Designing a nanobody against a BrnT family toxin

The target is a BrnT family toxin from Bacillaceae.

Target sequence: MFDWDRGNIEHIFQHDISPQEAEEAFYDPDRSIHHAHSGNRKIIGMTEDGRLLAIIYTKREKKIRPITGWDATETERKSYNRKRRQ

Starting nanobody, numbered sequentially: QVQLQESGGGSVQAGGSLRLSCVASGSTFRNLLVDWYRQAPGKQRELVAGITTDGETRYGDFVKGRFTISRDNAKNTVYLQMDSLKPEDTAVYYCAAEDQDSLDLGYDYWGHGTQVTVSS

Modelled complex:
Amino acid sequence: MFDWDRGNIEHIFQHDISPQEAEEAFYDPDRSIHHAHSGNRKIIGMTEDGRLLAIIYTKREKKIRPITGWDATETERKSYNRKRRQ
Amino acid sequence: QVQLQESGGGSVQAGGSLRLSCVASGSTFRNLLVDWYRQAPGKQRELVAGITTDGETRYGDFVKGRFTISRDNAKNTVYLQMDSLKPEDTAVYYCAAEDQDSLDLGYDYWGHGTQVTVSS
């Protein structure tokens, strides 16, 4: 399902996001998927505690590999809320 | 779940054009993010173009304005218009899709591929 190793675990923690929070964002049924740089994709998804995250990911060995993330920007949050309203 | 079928491949001389189609079935087409990939013998598969559910497009660096991706939600089809073709574009072209609403997180559906051959 998810491809975690020492490298991306350390990297995501540097952005104050735990692997668990990143996974919760993917499980958000209202998540949206967008293009990111270098052929990667980005989700915008909400954790179980209500934190809205942007997570950059790729796929490796048919697993989701989270790379980095941040708390959703104002623009990303407005886009997320607009989609849910529709 | 989602089934993808490519068509429109074939042989063409350098400088020519082809239009590939990727027809989707088995899911709500408007929820699909669709990418085109290509793979030449002995080479790794590479991204050619992609289109999101809301129509944002992207292209591989080698495309250099020669290809255009588009979607027609009424026909459940994504197109790849390929102009100014070069022998280096010879490959099997695949469409792949991710369903934004699918419970199979991050799962990609793949077509069987269509051959494009460009002769000098």

All structures and shifts in binding described here are computed predictions, not measurements.

1. Q: What does G50T+R58T do to the starting design? Binder G50 grazes target H35, while R58 rests against target H35 and G39 and hydrogen-bonds to the G39 and N40 backbone. A: Predicted affinity is lower, and no reliable complex emerges. Lost arginine contacts or crowding at position 50 could be responsible. The starting sequence remains the working design.

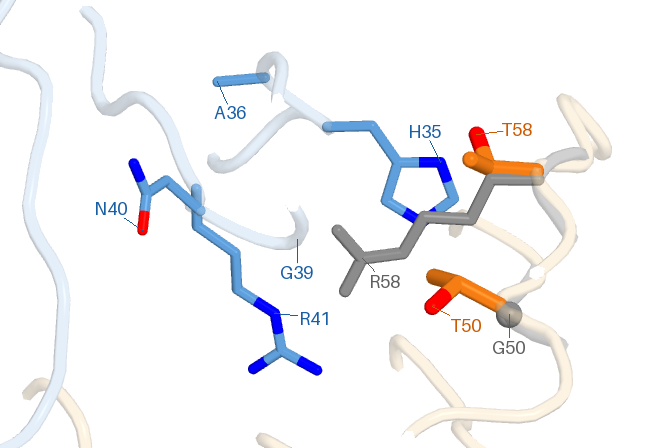
G50T+R58T laid onto the earlier pose near target H35, G39 and N40, with old side chains gray, new ones orange and target residues blue. These views use one predicted model apiece and draw its polar contacts as dashes; the description keeps to bonds found in a majority of the models.

2. Q: Binder D35 forms a salt bridge with target R41. How does D35S fare? A: Computed binding goes down, and the change is dropped. The pose is uncertain, but neutral serine plausibly leaves the lost charge pair uncompensated in this setting.

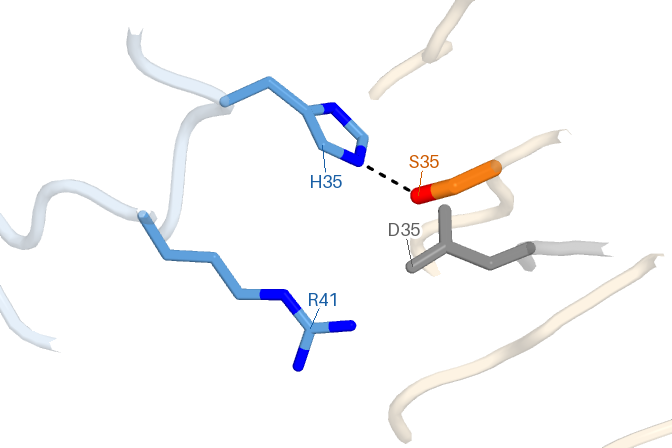
D35S beside target H35 and R41.

3. Q: What follows from L33V+R58H+L105P? Binder L33 touches target I33, R58 meets target H35, G39 and N40, and L105 lies against target F26 and Y27. A: The set is predicted to be roughly neutral and is not kept. V33 and P105 retain their hydrophobic partners, while H58 keeps only target H35. That histidine gains a hydrogen bond from binder D35 but loses binder T52 and E56, so the effects may cancel.

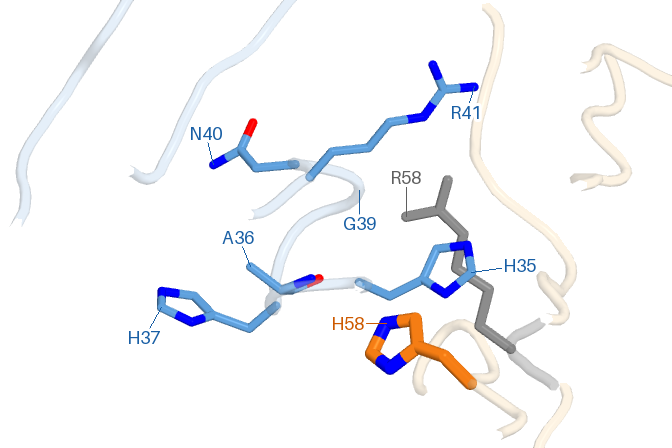
R58H near target H35, G39 and R41.

4. Q: What about R58H+L105P alone, at the same contacts around target H35, F26 and Y27? A: The pair underperforms in silico, lacks a dependable pose and is discarded. Only L33V separates it from trial 3, suggesting that valine helps at binder position 33.

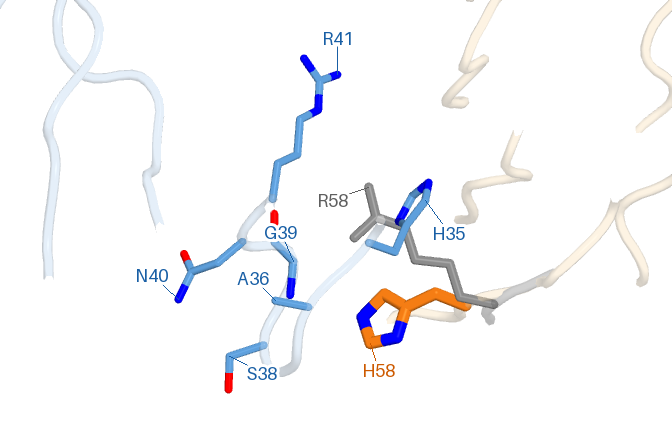
R58H near target H35, A36 and G39.

5. Q: How does D35S+D104N compare? Binder D35 pairs with target R41, and D104 has no steady partner. A: It is a predicted loss and is not adopted. No clear binding mode appears, though the missing salt bridge is again a possible cause.

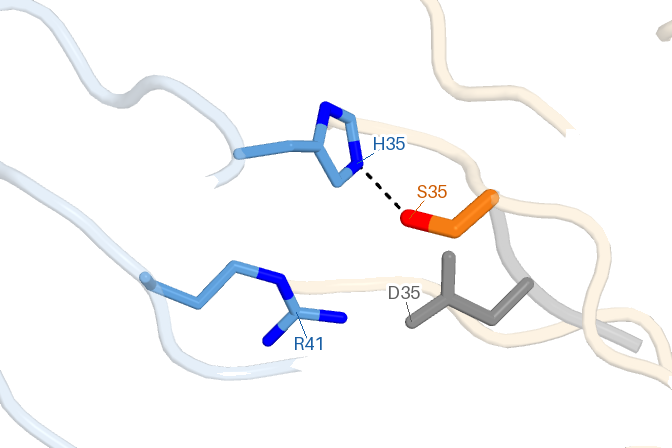
D35S with target H35 and R41.

6. Q: Binder T52 in CDR2 leans on target H35. What does T52F do? A: Computed binding falls, so threonine stays. The nanobody cannot be placed reliably, and a phenyl ring may simply be too bulky here.

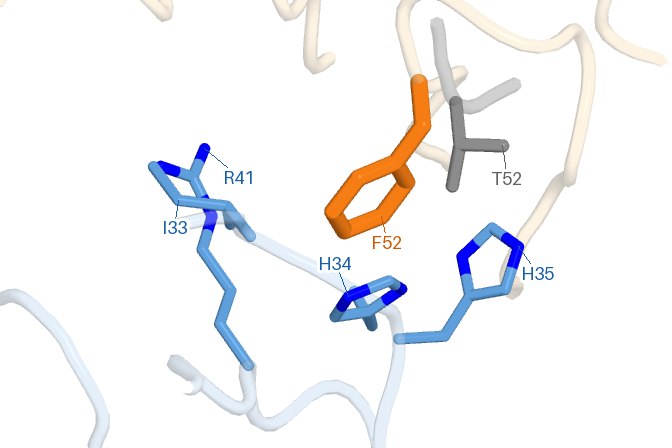
T52F near target I33, H34 and H35.

7. Q: What happens with R58H+D101K+L105P? Binder R58 and L105 contact the target around H35 and F26/Y27 respectively, while D101 has no lasting contact. A: A large predicted gain makes this the working design. K101 forms a salt bridge with target D30 and hydrogen-bonds to the P29 backbone. H58 sits against target H35, P105 covers both aromatics, and binder D54 now pairs with target K83. Comparison with trial 4 isolates D101K, which probably helps by putting a positive charge in place of a negative one near target D30.

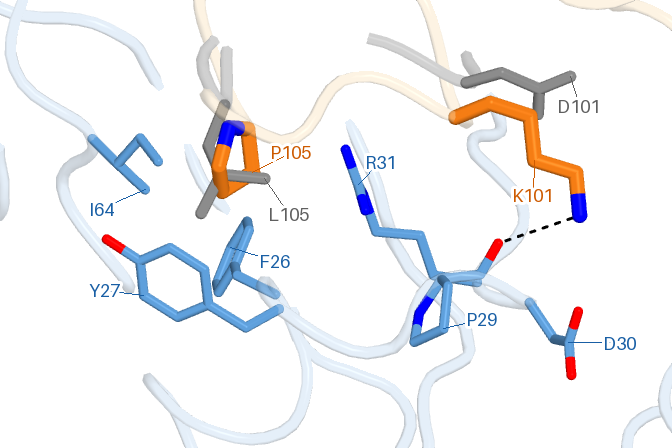
D101K+L105P with target F26, Y27, P29 and D30.

8. Q: The backbone of binder S102 hydrogen-bonds to target R31. What is the effect of S102T? A: It is predicted to be deleterious and is left out. T102 only brushes R31, without the hydrogen bond, perhaps because its branched side chain shifts the loop backbone.

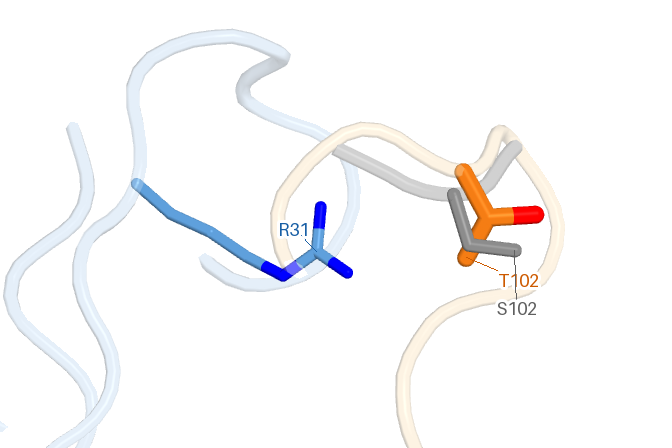
S102T beside target R31.

9. Q: How does T28N+K101R+P105L fare? Binder T28 has no steady contact, K101 engages target P29 and D30, and P105 covers target F26 and Y27. A: Predicted affinity drops, and the working design stands. N28 stays unengaged and L105 additionally reaches target F2 and I64, but R101 loses both of lysine's polar bonds, and binder D54 parts from target K83. Those losses probably outweigh the extra packing.

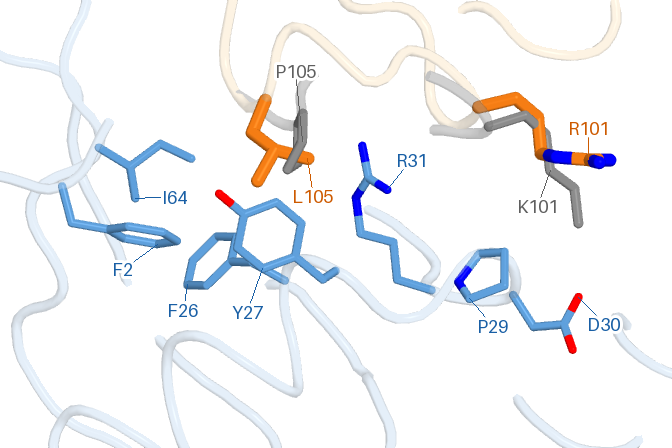
K101R+P105L with target F26, Y27, P29, D30 and I64.

10. Q: Binder L33 lies along target I33, H34 and H35, T53 hydrogen-bonds to target K83, and D108 pairs with target R41 and K59. What does L33F+T53L+D108Y do? A: Computed binding goes down sharply, and the set is rejected. With no trustworthy pose, crowding at position 33 and removal of two polar side chains are both possible explanations.

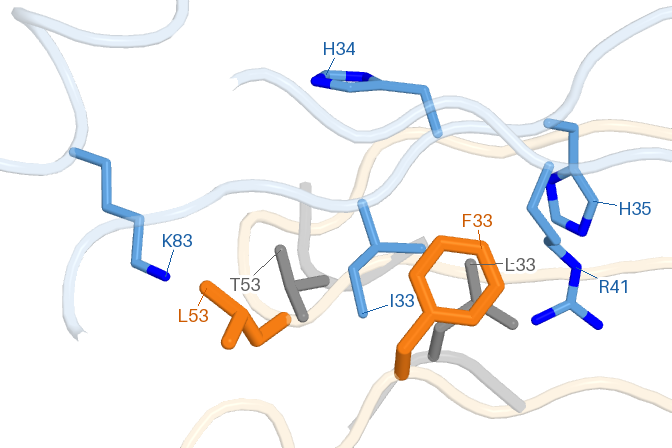
L33F+T53L near target I33, H35 and K83.

11. Q: Binder T52 now only skims target I33, H34 and H35. What comes of T52I? A: The result is a predicted loss, so T52 remains. Isoleucine packs more fully against target H34 and H35, so the contacts do not explain the decline.

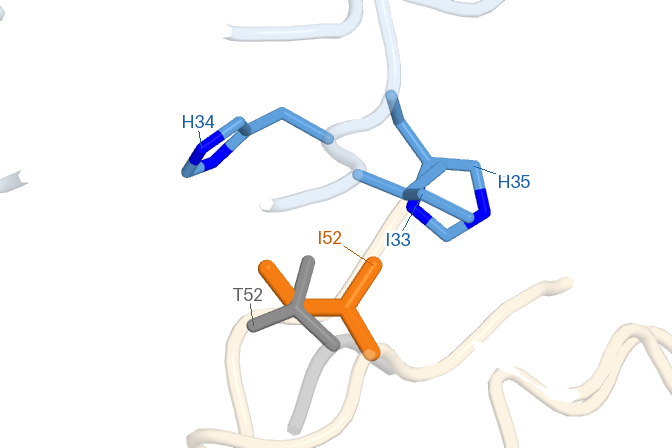
T52I beside target I33, H34 and H35.

12. Q: Binder G106 makes a backbone hydrogen bond to target K59. How does G106R perform? A: Predicted affinity is far lower, and glycine is retained. The pose is unresolved, but arginine might crowd the site or repel K59.

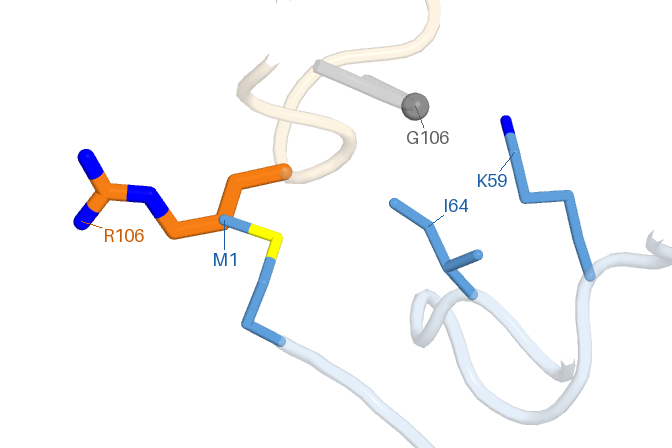
G106R laid onto the earlier pose near target M1, K59 and I64.

13. Q: What if G106E brings the opposite charge to that contact with target K59? A: This is also a large predicted loss with no settled pose, and it is dropped. Since both charges fare badly, glycine's small size or backbone freedom is probably what matters.

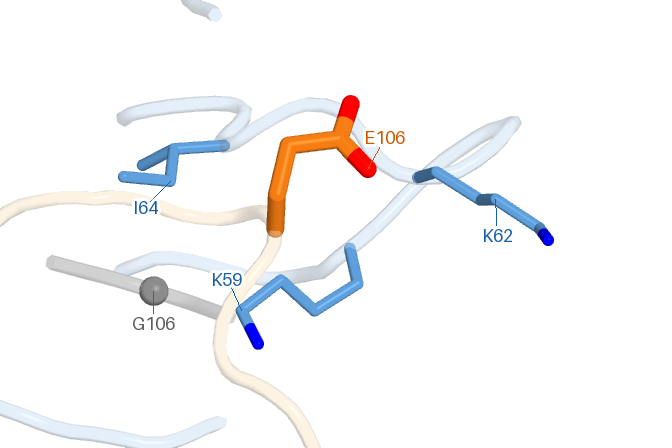
G106E near target K59, K62 and I64.

14. Q: Binder I51 and D104 lightly touch target H35 and M1, respectively. What does I51F+D104E bring? A: It underperforms badly in silico and is set aside. F51 stays peripheral, E104 packs against target M1, and new contacts form with target H34, H35 and R41. However, binder Q100 loses its packing and backbone hydrogen bond at target I33, and L33 leaves target H35, which may cost more.

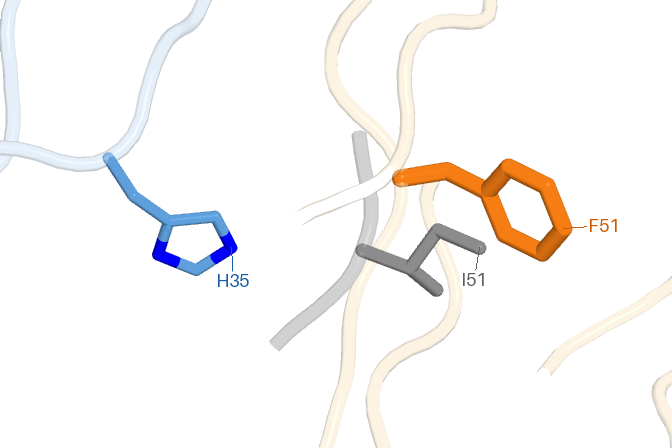
I51F beside target H35.

15. Q: What is the outcome of D35V+D99F+D108E? Binder D35 bonds to target H35 and R41, D99 grazes target R31, and D108 bridges target R41 and K59. A: The trio is predicted to be strongly deleterious and is not kept. No credible pose results. Disturbing the acids that face R41 and K59 is a likely cause, though no single change can be blamed.

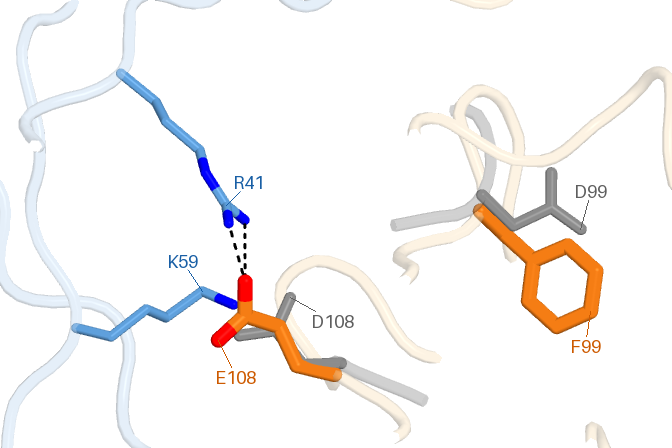
D99F+D108E with target R41 and K59.

16. Q: Binder L33 spans target I33 to H35, and D35 bonds to target H35 and R41. How does L33V+D35S fare? A: Computed binding goes up greatly, and this becomes the working design. V33 touches just target I33, and S35 keeps the H35 hydrogen bond. The salt bridges from binder position 35 to R41 and from E98 to target K59 disappear. In exchange, binder Y37 hydrogen-bonds to target R41, L47 meets target G39, and H58 bonds to the target A36 backbone. Two smaller side chains may let the surfaces settle together, compensating for D35S as earlier backgrounds did not.

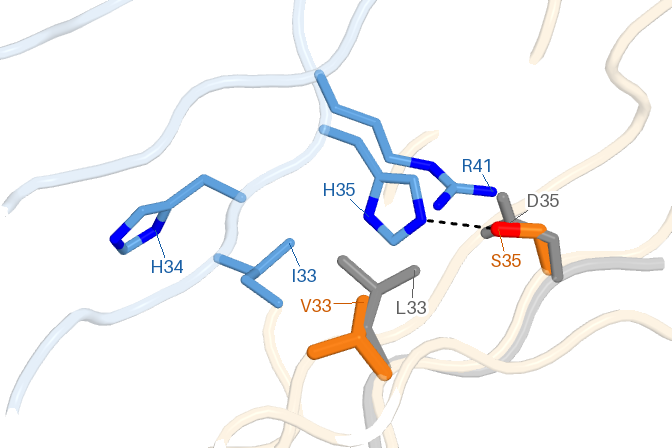
L33V+D35S with target I33, H35 and R41.

17. Q: Binder V33 rests on target I33. What does the reversal V33L do? A: Predicted affinity is lower, so valine stays. Leucine additionally touches target H34, H35 and R41, yet its bulk may hinder the surrounding fit. This agrees with trials 3 and 4.

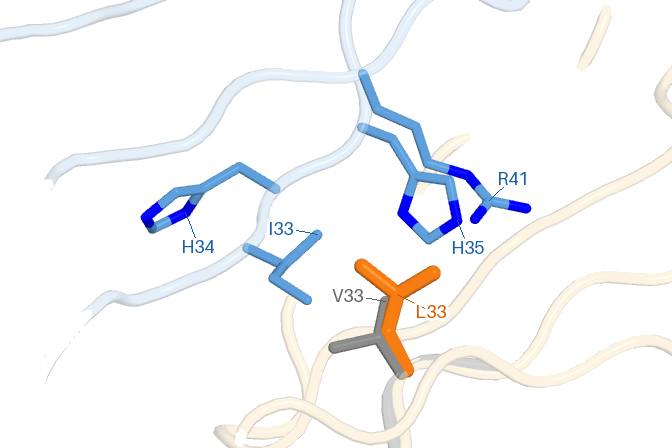
V33L near target I33, H34, H35 and R41.

18. Q: What about V33I+I51R+D104Y? Binder V33 contacts target I33, while I51 and D104 skim target H35 and M1. A: A large predicted loss rules it out. The pose is unreliable, so the cause is unclear, but added bulk at position 33 or a charge at the usually buried position 51 could contribute.

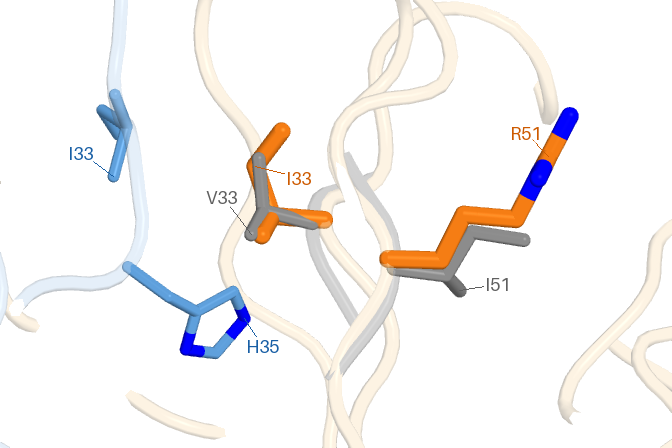
V33I+I51R near target I33 and H35.

19. Q: Binder S102 still bonds to target R31 through its backbone. What does S102G do? A: It is predicted to be beneficial and joins the working design. The hydrogen bond persists, and binder P105 now also packs against target R31. Together with S102T, this suggests that less bulk lets the loop fit more closely.

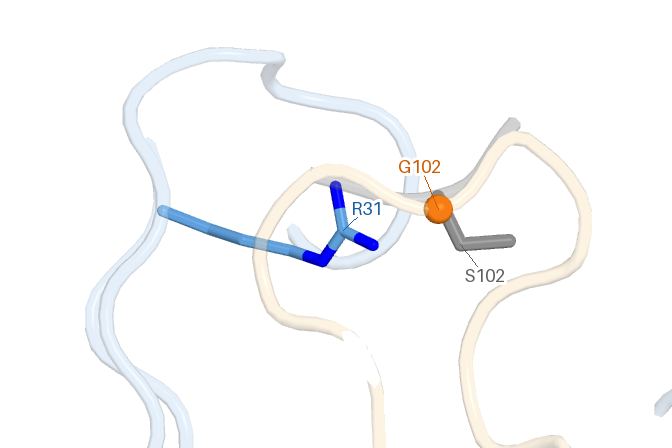
S102G beside target R31.

The best design carries L33V+D35S+R58H+D101K+S102G+L105P, with a confidently modelled interface and far higher predicted affinity than the start.

Final sequence: QVQLQESGGGSVQAGGSLRLSCVASGSTFRNLVVSWYRQAPGKQRELVAGITTDGETHYGDFVKGRFTISRDNAKNTVYLQMDSLKPEDTAVYYCAAEDQKGLDPGYDYWGHGTQVTVSS

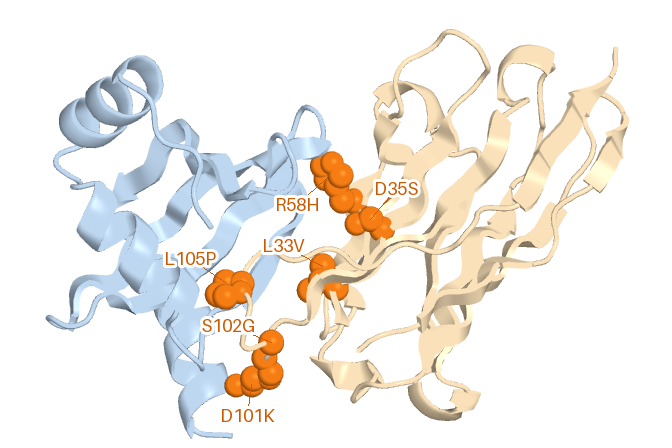
The final complex, with the target pale blue, the binder pale orange and side chains that differ from the start as orange spheres.

The predictions favor a CDR3 that matches the target's charges: lysine at binder position 101 for target D30, and acidic E98 and D108 for target R41, with D108 also reaching K59. Binder Q100 follows the target from R31 to I33, P105 covers target F26 and Y27, and glycines at 102 and 106 supply backbone hydrogen bonds.

Elsewhere, they favor compact binder V33 and small, polar S35 together, facing target I33 and H35. Binder Y37 and L47 then engage target R41 and G39, alongside H58 at target H35 and A36 and D54 at target K83. They disfavor larger residues at binder positions 33, 52, 102 and 106, and removing D35 without compensating contacts. Variants that replace K101 or D108 also lose computed binding, although each carries other changes too.